The starting design is a 67-residue helical minibinder, modelled against a DUF1573 domain-containing protein from Psychroflexus.

Target sequence: MKNFTFLCFLWFHFITFGQNPEGLSFETSTYDFGIIDSQTKAKAVFKFKNSSNSTIEILKIHGKSHCIKIDSSSLRTYAPKEGGEILISYNTSCKGPIRRTVSVFTSQKEHTITLKLIGKVSE

Starting binder: GLKEIVEYLEELKRENPNEDEKEDMRELIKKLLEYYGFSKYSSKEEVENSDMSEEYKEYIKKVLDLV

The binder lays helices 1 and 2 across several target strands, while a loop and helix 4 reach the target's E110. At one end, its acidic side chains meet the target's R99 and R100; at the other, its nonpolar and aromatic ones meet F105 and K109. All structures and outcomes here are computed, and none is measured. Each design is made from the current lead, initially the starting binder, and compared with it.

What does Y35Q do in helix 2?

Prediction: The design ranks lower. Binder Y35 lies against the target's F105 and K109 and hydrogen-bonds to the backbone of T106. With glutamine, no reliable binding pose emerges, perhaps because a flexible amide cannot replace a broad ring.

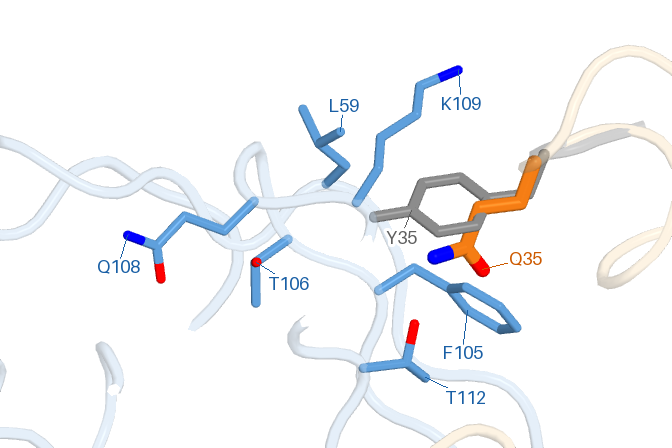
Y35Q overlaid on the earlier pose near target F105, T106 and K109, with the old side chain gray, the new one orange and target residues blue. Dashes in these pictures mark polar contacts in a single prediction; the text counts only contacts that most of the models share.

How does G1Y, at the N-terminus, fare?

Prediction: It is computed to be unfavorable. The glycine makes a backbone-to-backbone hydrogen bond with target T112. Tyrosine leaves the binder's placement uncertain and may be too bulky for so close an approach.

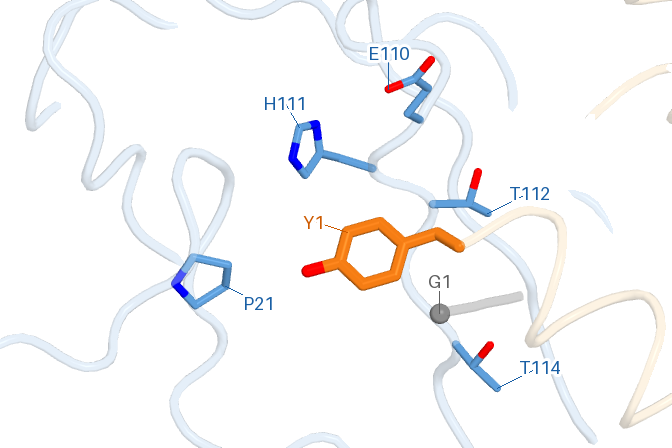
G1Y beside target H111, T112 and T114.

What about S53E, in the loop before helix 4?

Prediction: This mutation is predicted to be damaging. The serine's backbone hydrogen-bonds to target E110, and the mutant has no dependable pose. Bringing two negative charges together is a plausible cause.

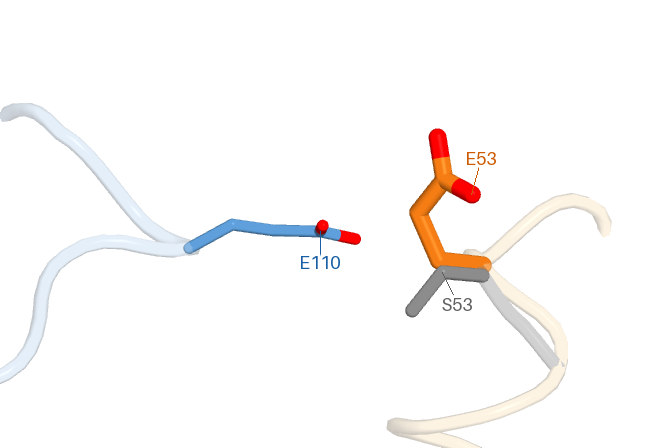
S53E overlaid on the earlier pose, with target E110.

What happens with E21L in helix 2?

Prediction: It ranks below the current lead. The glutamate forms a salt bridge with target R99, which leucine cannot do. Losing that charge pair may be why the complex becomes ill-defined.

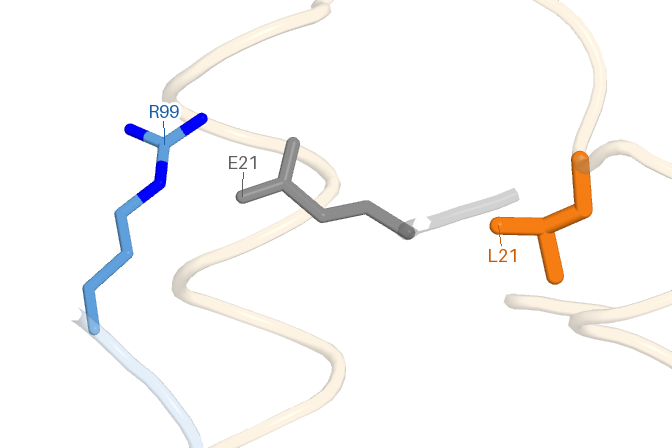
E21L and target R99, overlaid on the earlier pose.

How does helix 1 take Y8D?

Prediction: The change is computed to be unfavorable. Binder Y8 rests on target R100 and T101 and hydrogen-bonds to R100. Aspartate leaves the docking unresolved, suggesting that a charge complementary to arginine cannot make up for the ring's reach and surface.

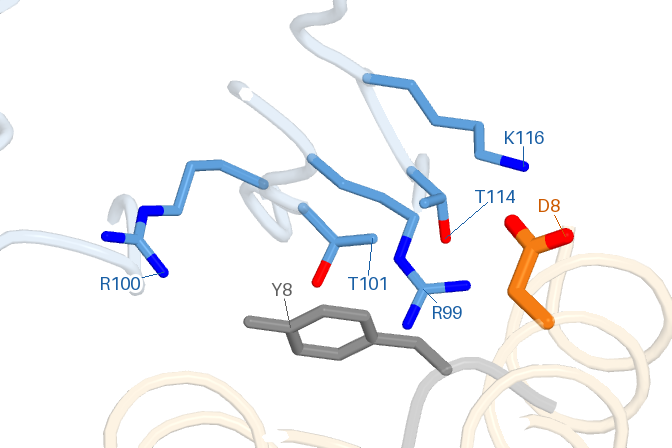
Y8D with target R99, R100 and T101.

What does the loop mutation M52F bring?

Prediction: It is predicted to be tolerated, ranking about level, and is not kept. Methionine only grazes target E110, whereas phenylalanine packs against it. Binder S53 gains a hydrogen bond to E110 while binder D20 loses one to target S65, so the changes may cancel.

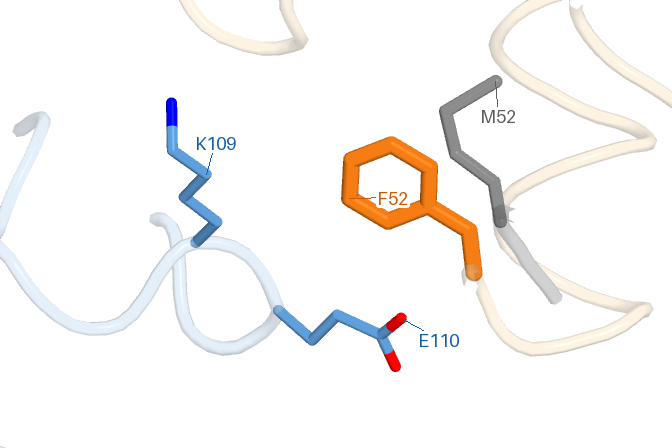
M52F near target K109 and E110.

Where does Y36Q, in helix 2, rank?

Prediction: It ranks lower. The tyrosine lies along target K109 and hydrogen-bonds to its backbone. Glutamine yields no trustworthy pose, possibly because it offers no flat face for the lysine's carbon chain.

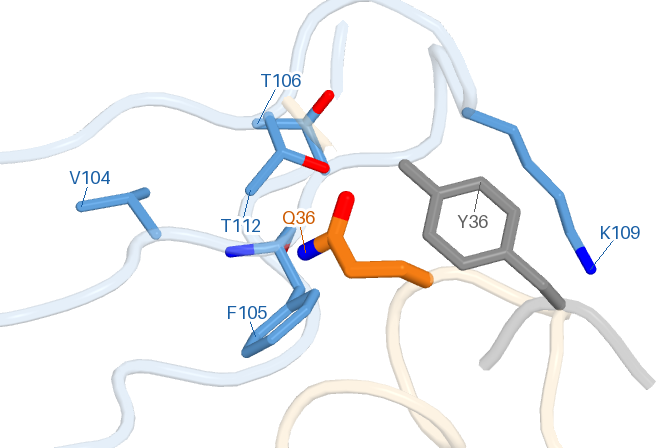
Y36Q overlaid on the earlier pose near target F105 and K109.

What is the effect of L32H in the same helix?

Prediction: The design ranks far higher and becomes the current lead. Leucine packs against target F105; histidine does so too and adds a hydrogen bond to target S103. A ring with polar nitrogens plausibly suits a spot where an aromatic residue adjoins a hydroxyl.

The wider interface shifts as well. Binder Y8 gains a hydrogen bond to the target's R99 backbone, binder S53 gains one to target E110, and binder K31 settles against target H62. Meanwhile, binder I5 leaves target S103, and binder D24 loses its bond to target H62.

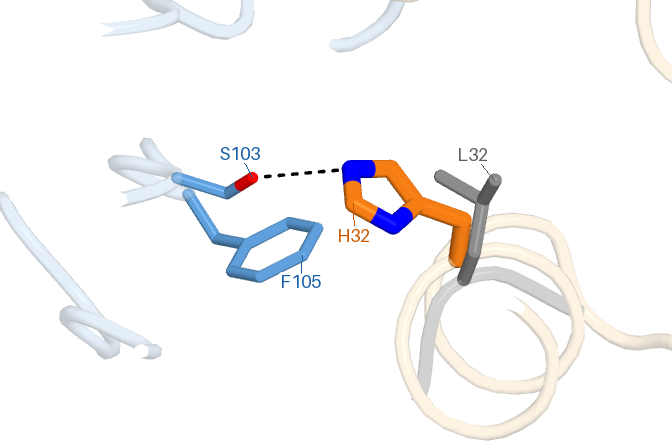
L32H with target S103 and F105.

With H32 in place, how does Y36R fare?

Prediction: It is predicted to be severely damaging. The tyrosine packs on target K109, and with arginine the binder finds no clear position. As with glutamine, the aromatic ring is gone, and here a positive charge next to the lysine may add repulsion.

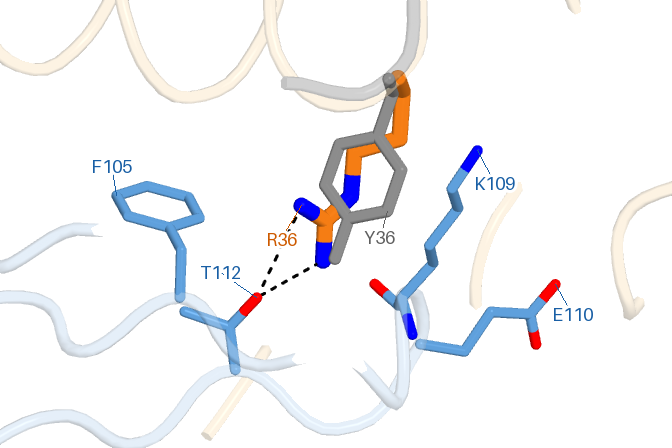
Y36R near target F105, K109 and E110.

What happens when E15R in helix 1 is paired with M52R in the loop?

Prediction: The pair ranks far lower. Binder E15 forms a salt bridge with target R99, while binder M52 just brushes target E110. The double mutant's pose is unreliable. Reversing the charge beside R99 is a likely problem, but this design cannot separate the two mutations.

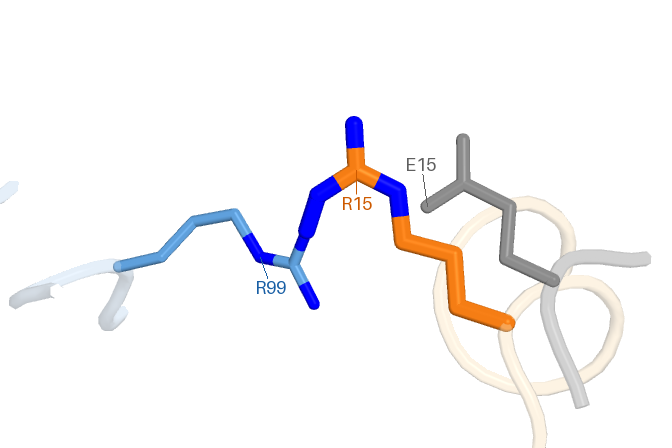
E15R with target R99.

And E21V in helix 2?

Prediction: It is computed to be strongly unfavorable. Like leucine, valine cannot keep the salt bridge to target R99 and gives no convincing complex. Both results suggest that this position needs its negative charge.

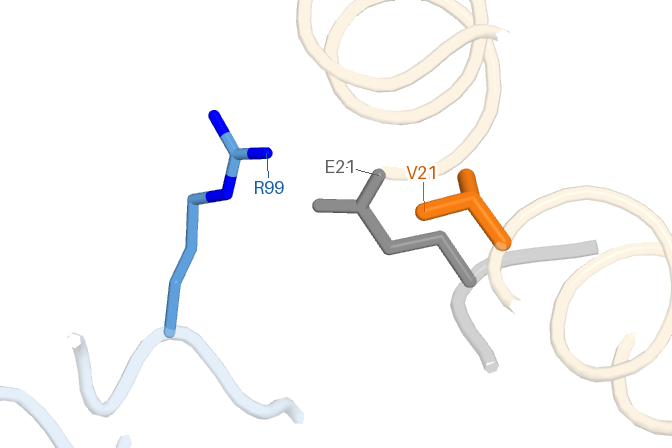
E21V overlaid on the earlier pose beside target R99.

What does L12W do in helix 1?

Prediction: The design falls far below the current lead. Leucine sits against target R99, and tryptophan leaves the binding mode in doubt. The large indole may crowd an arginine that also pairs with binder E15 and E21.

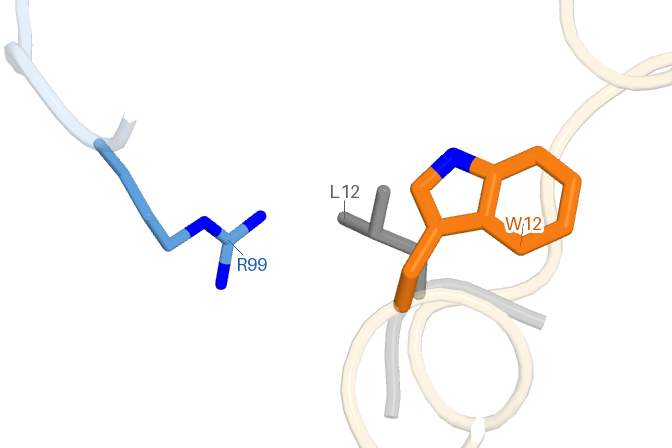
L12W next to target R99.

How does Y35F compare?

Prediction: It is predicted to be advantageous and is carried forward. Phenylalanine keeps the packing on target F105 and K109, while giving up contact with T112 and the hydrogen bond to the T106 backbone. Elsewhere, binder Y8 gains packing on target R99 and binder K31 loses it on target F105. Together with Y35Q, this suggests that the ring matters and the hydroxyl is dispensable.

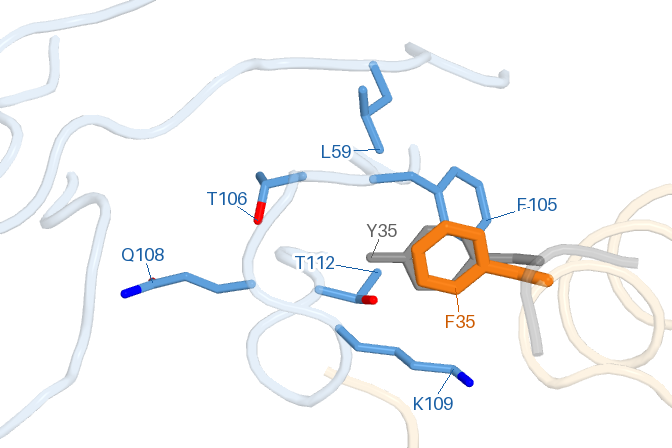
Y35F among target F105, T106, K109 and T112.

What comes of combining N16E, in the loop after helix 1, with L28T in helix 2?

Prediction: The design ranks higher, and both mutations join the current lead. Binder residue 16 is only marginally in touch with target R99, before and after. Binder L28 skims target H62, T101 and S103, whereas threonine skims only H62, and binder Y8 stops packing on R99. Extra negative charge near the arginine could help, but the contacts do not explain the gain, and neither mutation can be credited alone.

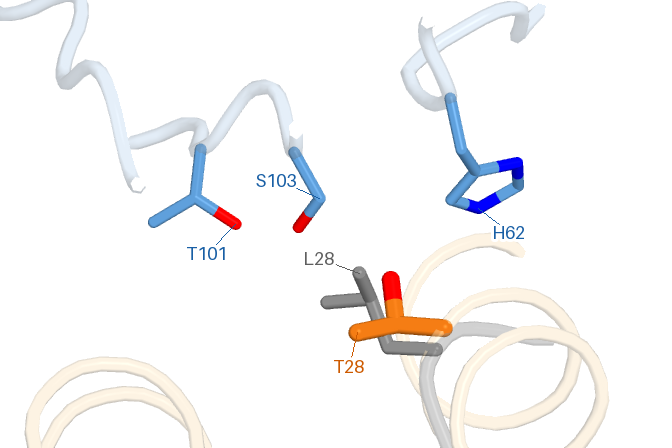
L28T with target H62, T101 and S103.

What about M52L in the loop together with Y56N in helix 4?

Prediction: The combination is computed to be highly unfavorable. Binder Y56 packs on target E110 and hydrogen-bonds to its backbone, while M52 makes only glancing contact with E110. Neither replacement stays in touch with the target, and binder Y8 loses its bond to the target's R99 backbone. Removing the tyrosine seems the likelier cause, though it is not tested separately.

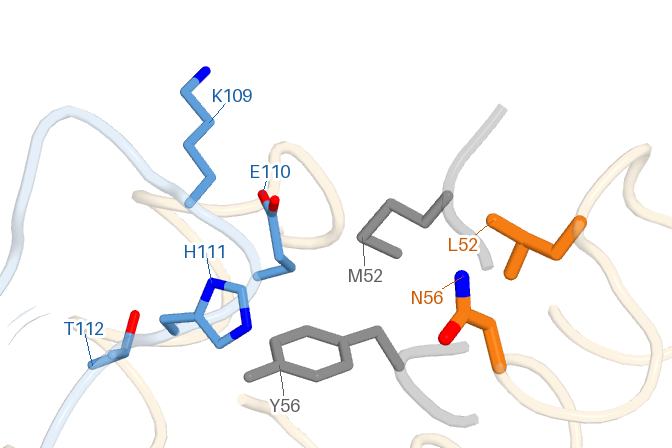
Y56N and M52L near target K109, E110 and H111.

How does E15R fare by itself?

Prediction: It ranks lower. A salt bridge with target R99 gives way to two positive charges close together. That repulsion probably contributed to the earlier double mutant's result too, although the current lead has changed since then.

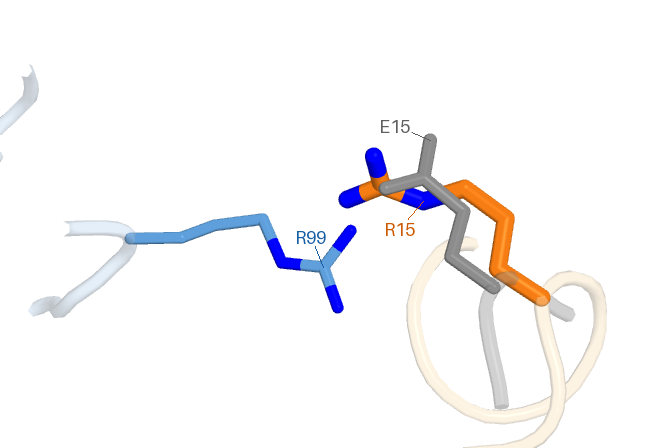
E15R alongside target R99.

What is the effect of F35L?

Prediction: This mutation is predicted to be very damaging. Phenylalanine packs against target F105 and K109, and leucine produces no well-defined pose. Being nonpolar is apparently not enough, since both aromatic residues do better here than the non-aromatic ones that replace them.

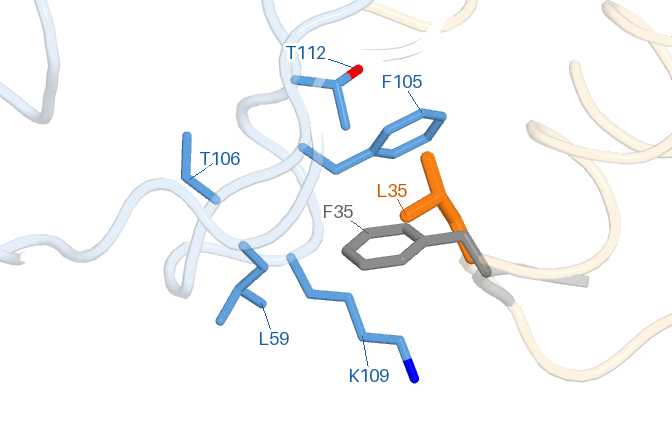
F35L overlaid on the earlier pose near target F105 and K109.

Where does H32Q rank?

Prediction: It ranks far lower. Glutamine preserves both the hydrogen bond to target S103 and the packing on F105, so the local contacts do not explain the drop. Binder Y8 does lose the bond to the target's R99 backbone that appeared with L32H. Histidine's rigid ring may position the binder in a way that neither leucine nor glutamine can.

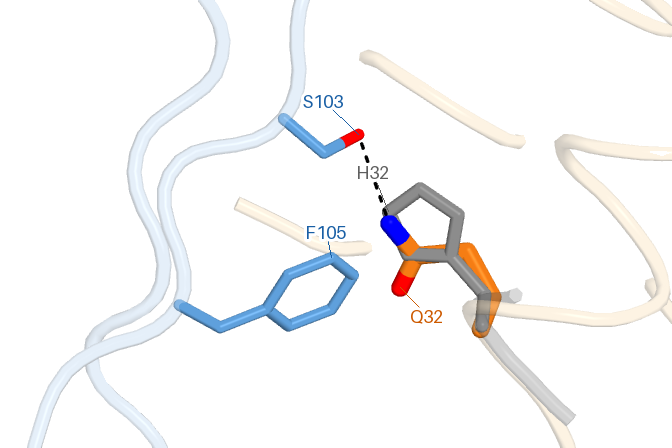
H32Q beside target S103 and F105.

The best design overall carries N16E, L28T, L32H and Y35F. It ranks far higher than the start, and its interface is predicted with confidence.

Final binder: GLKEIVEYLEELKREEPNEDEKEDMRETIKKHLEFYGFSKYSSKEEVENSDMSEEYKEYIKKVLDLV

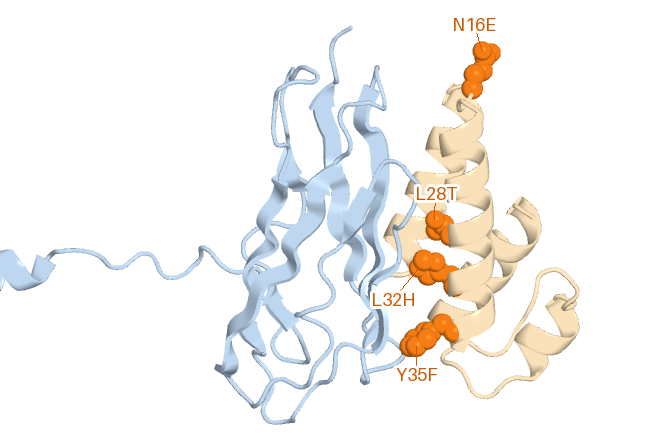
The final complex, with the target pale blue, the binder pale orange and the side chains that differ from the start as orange spheres.

Around the target's S103, F105 and K109, the predictions favor rings on the binder: histidine at 32, phenylalanine at 35 and tyrosine at 36. Around target R99 and R100, they favor glutamates at binder positions 15 and 21, tyrosine at 8 and the modest bulk of leucine at 12. Binder D20 and D24 also form salt bridges with R100, though neither is varied. At the edges, the preferred design keeps G1 against target T112, and S53 and Y56 against target E110. E16 and T28 are supported only as a pair.

The predictions argue against replacing the interface rings with non-aromatic side chains, adding bulk at binder position 1 or 12, or removing the acids that pair with target R99. They also disfavor a new positive charge beside target R99 or K109, and a negative one at binder position 53, beside target E110.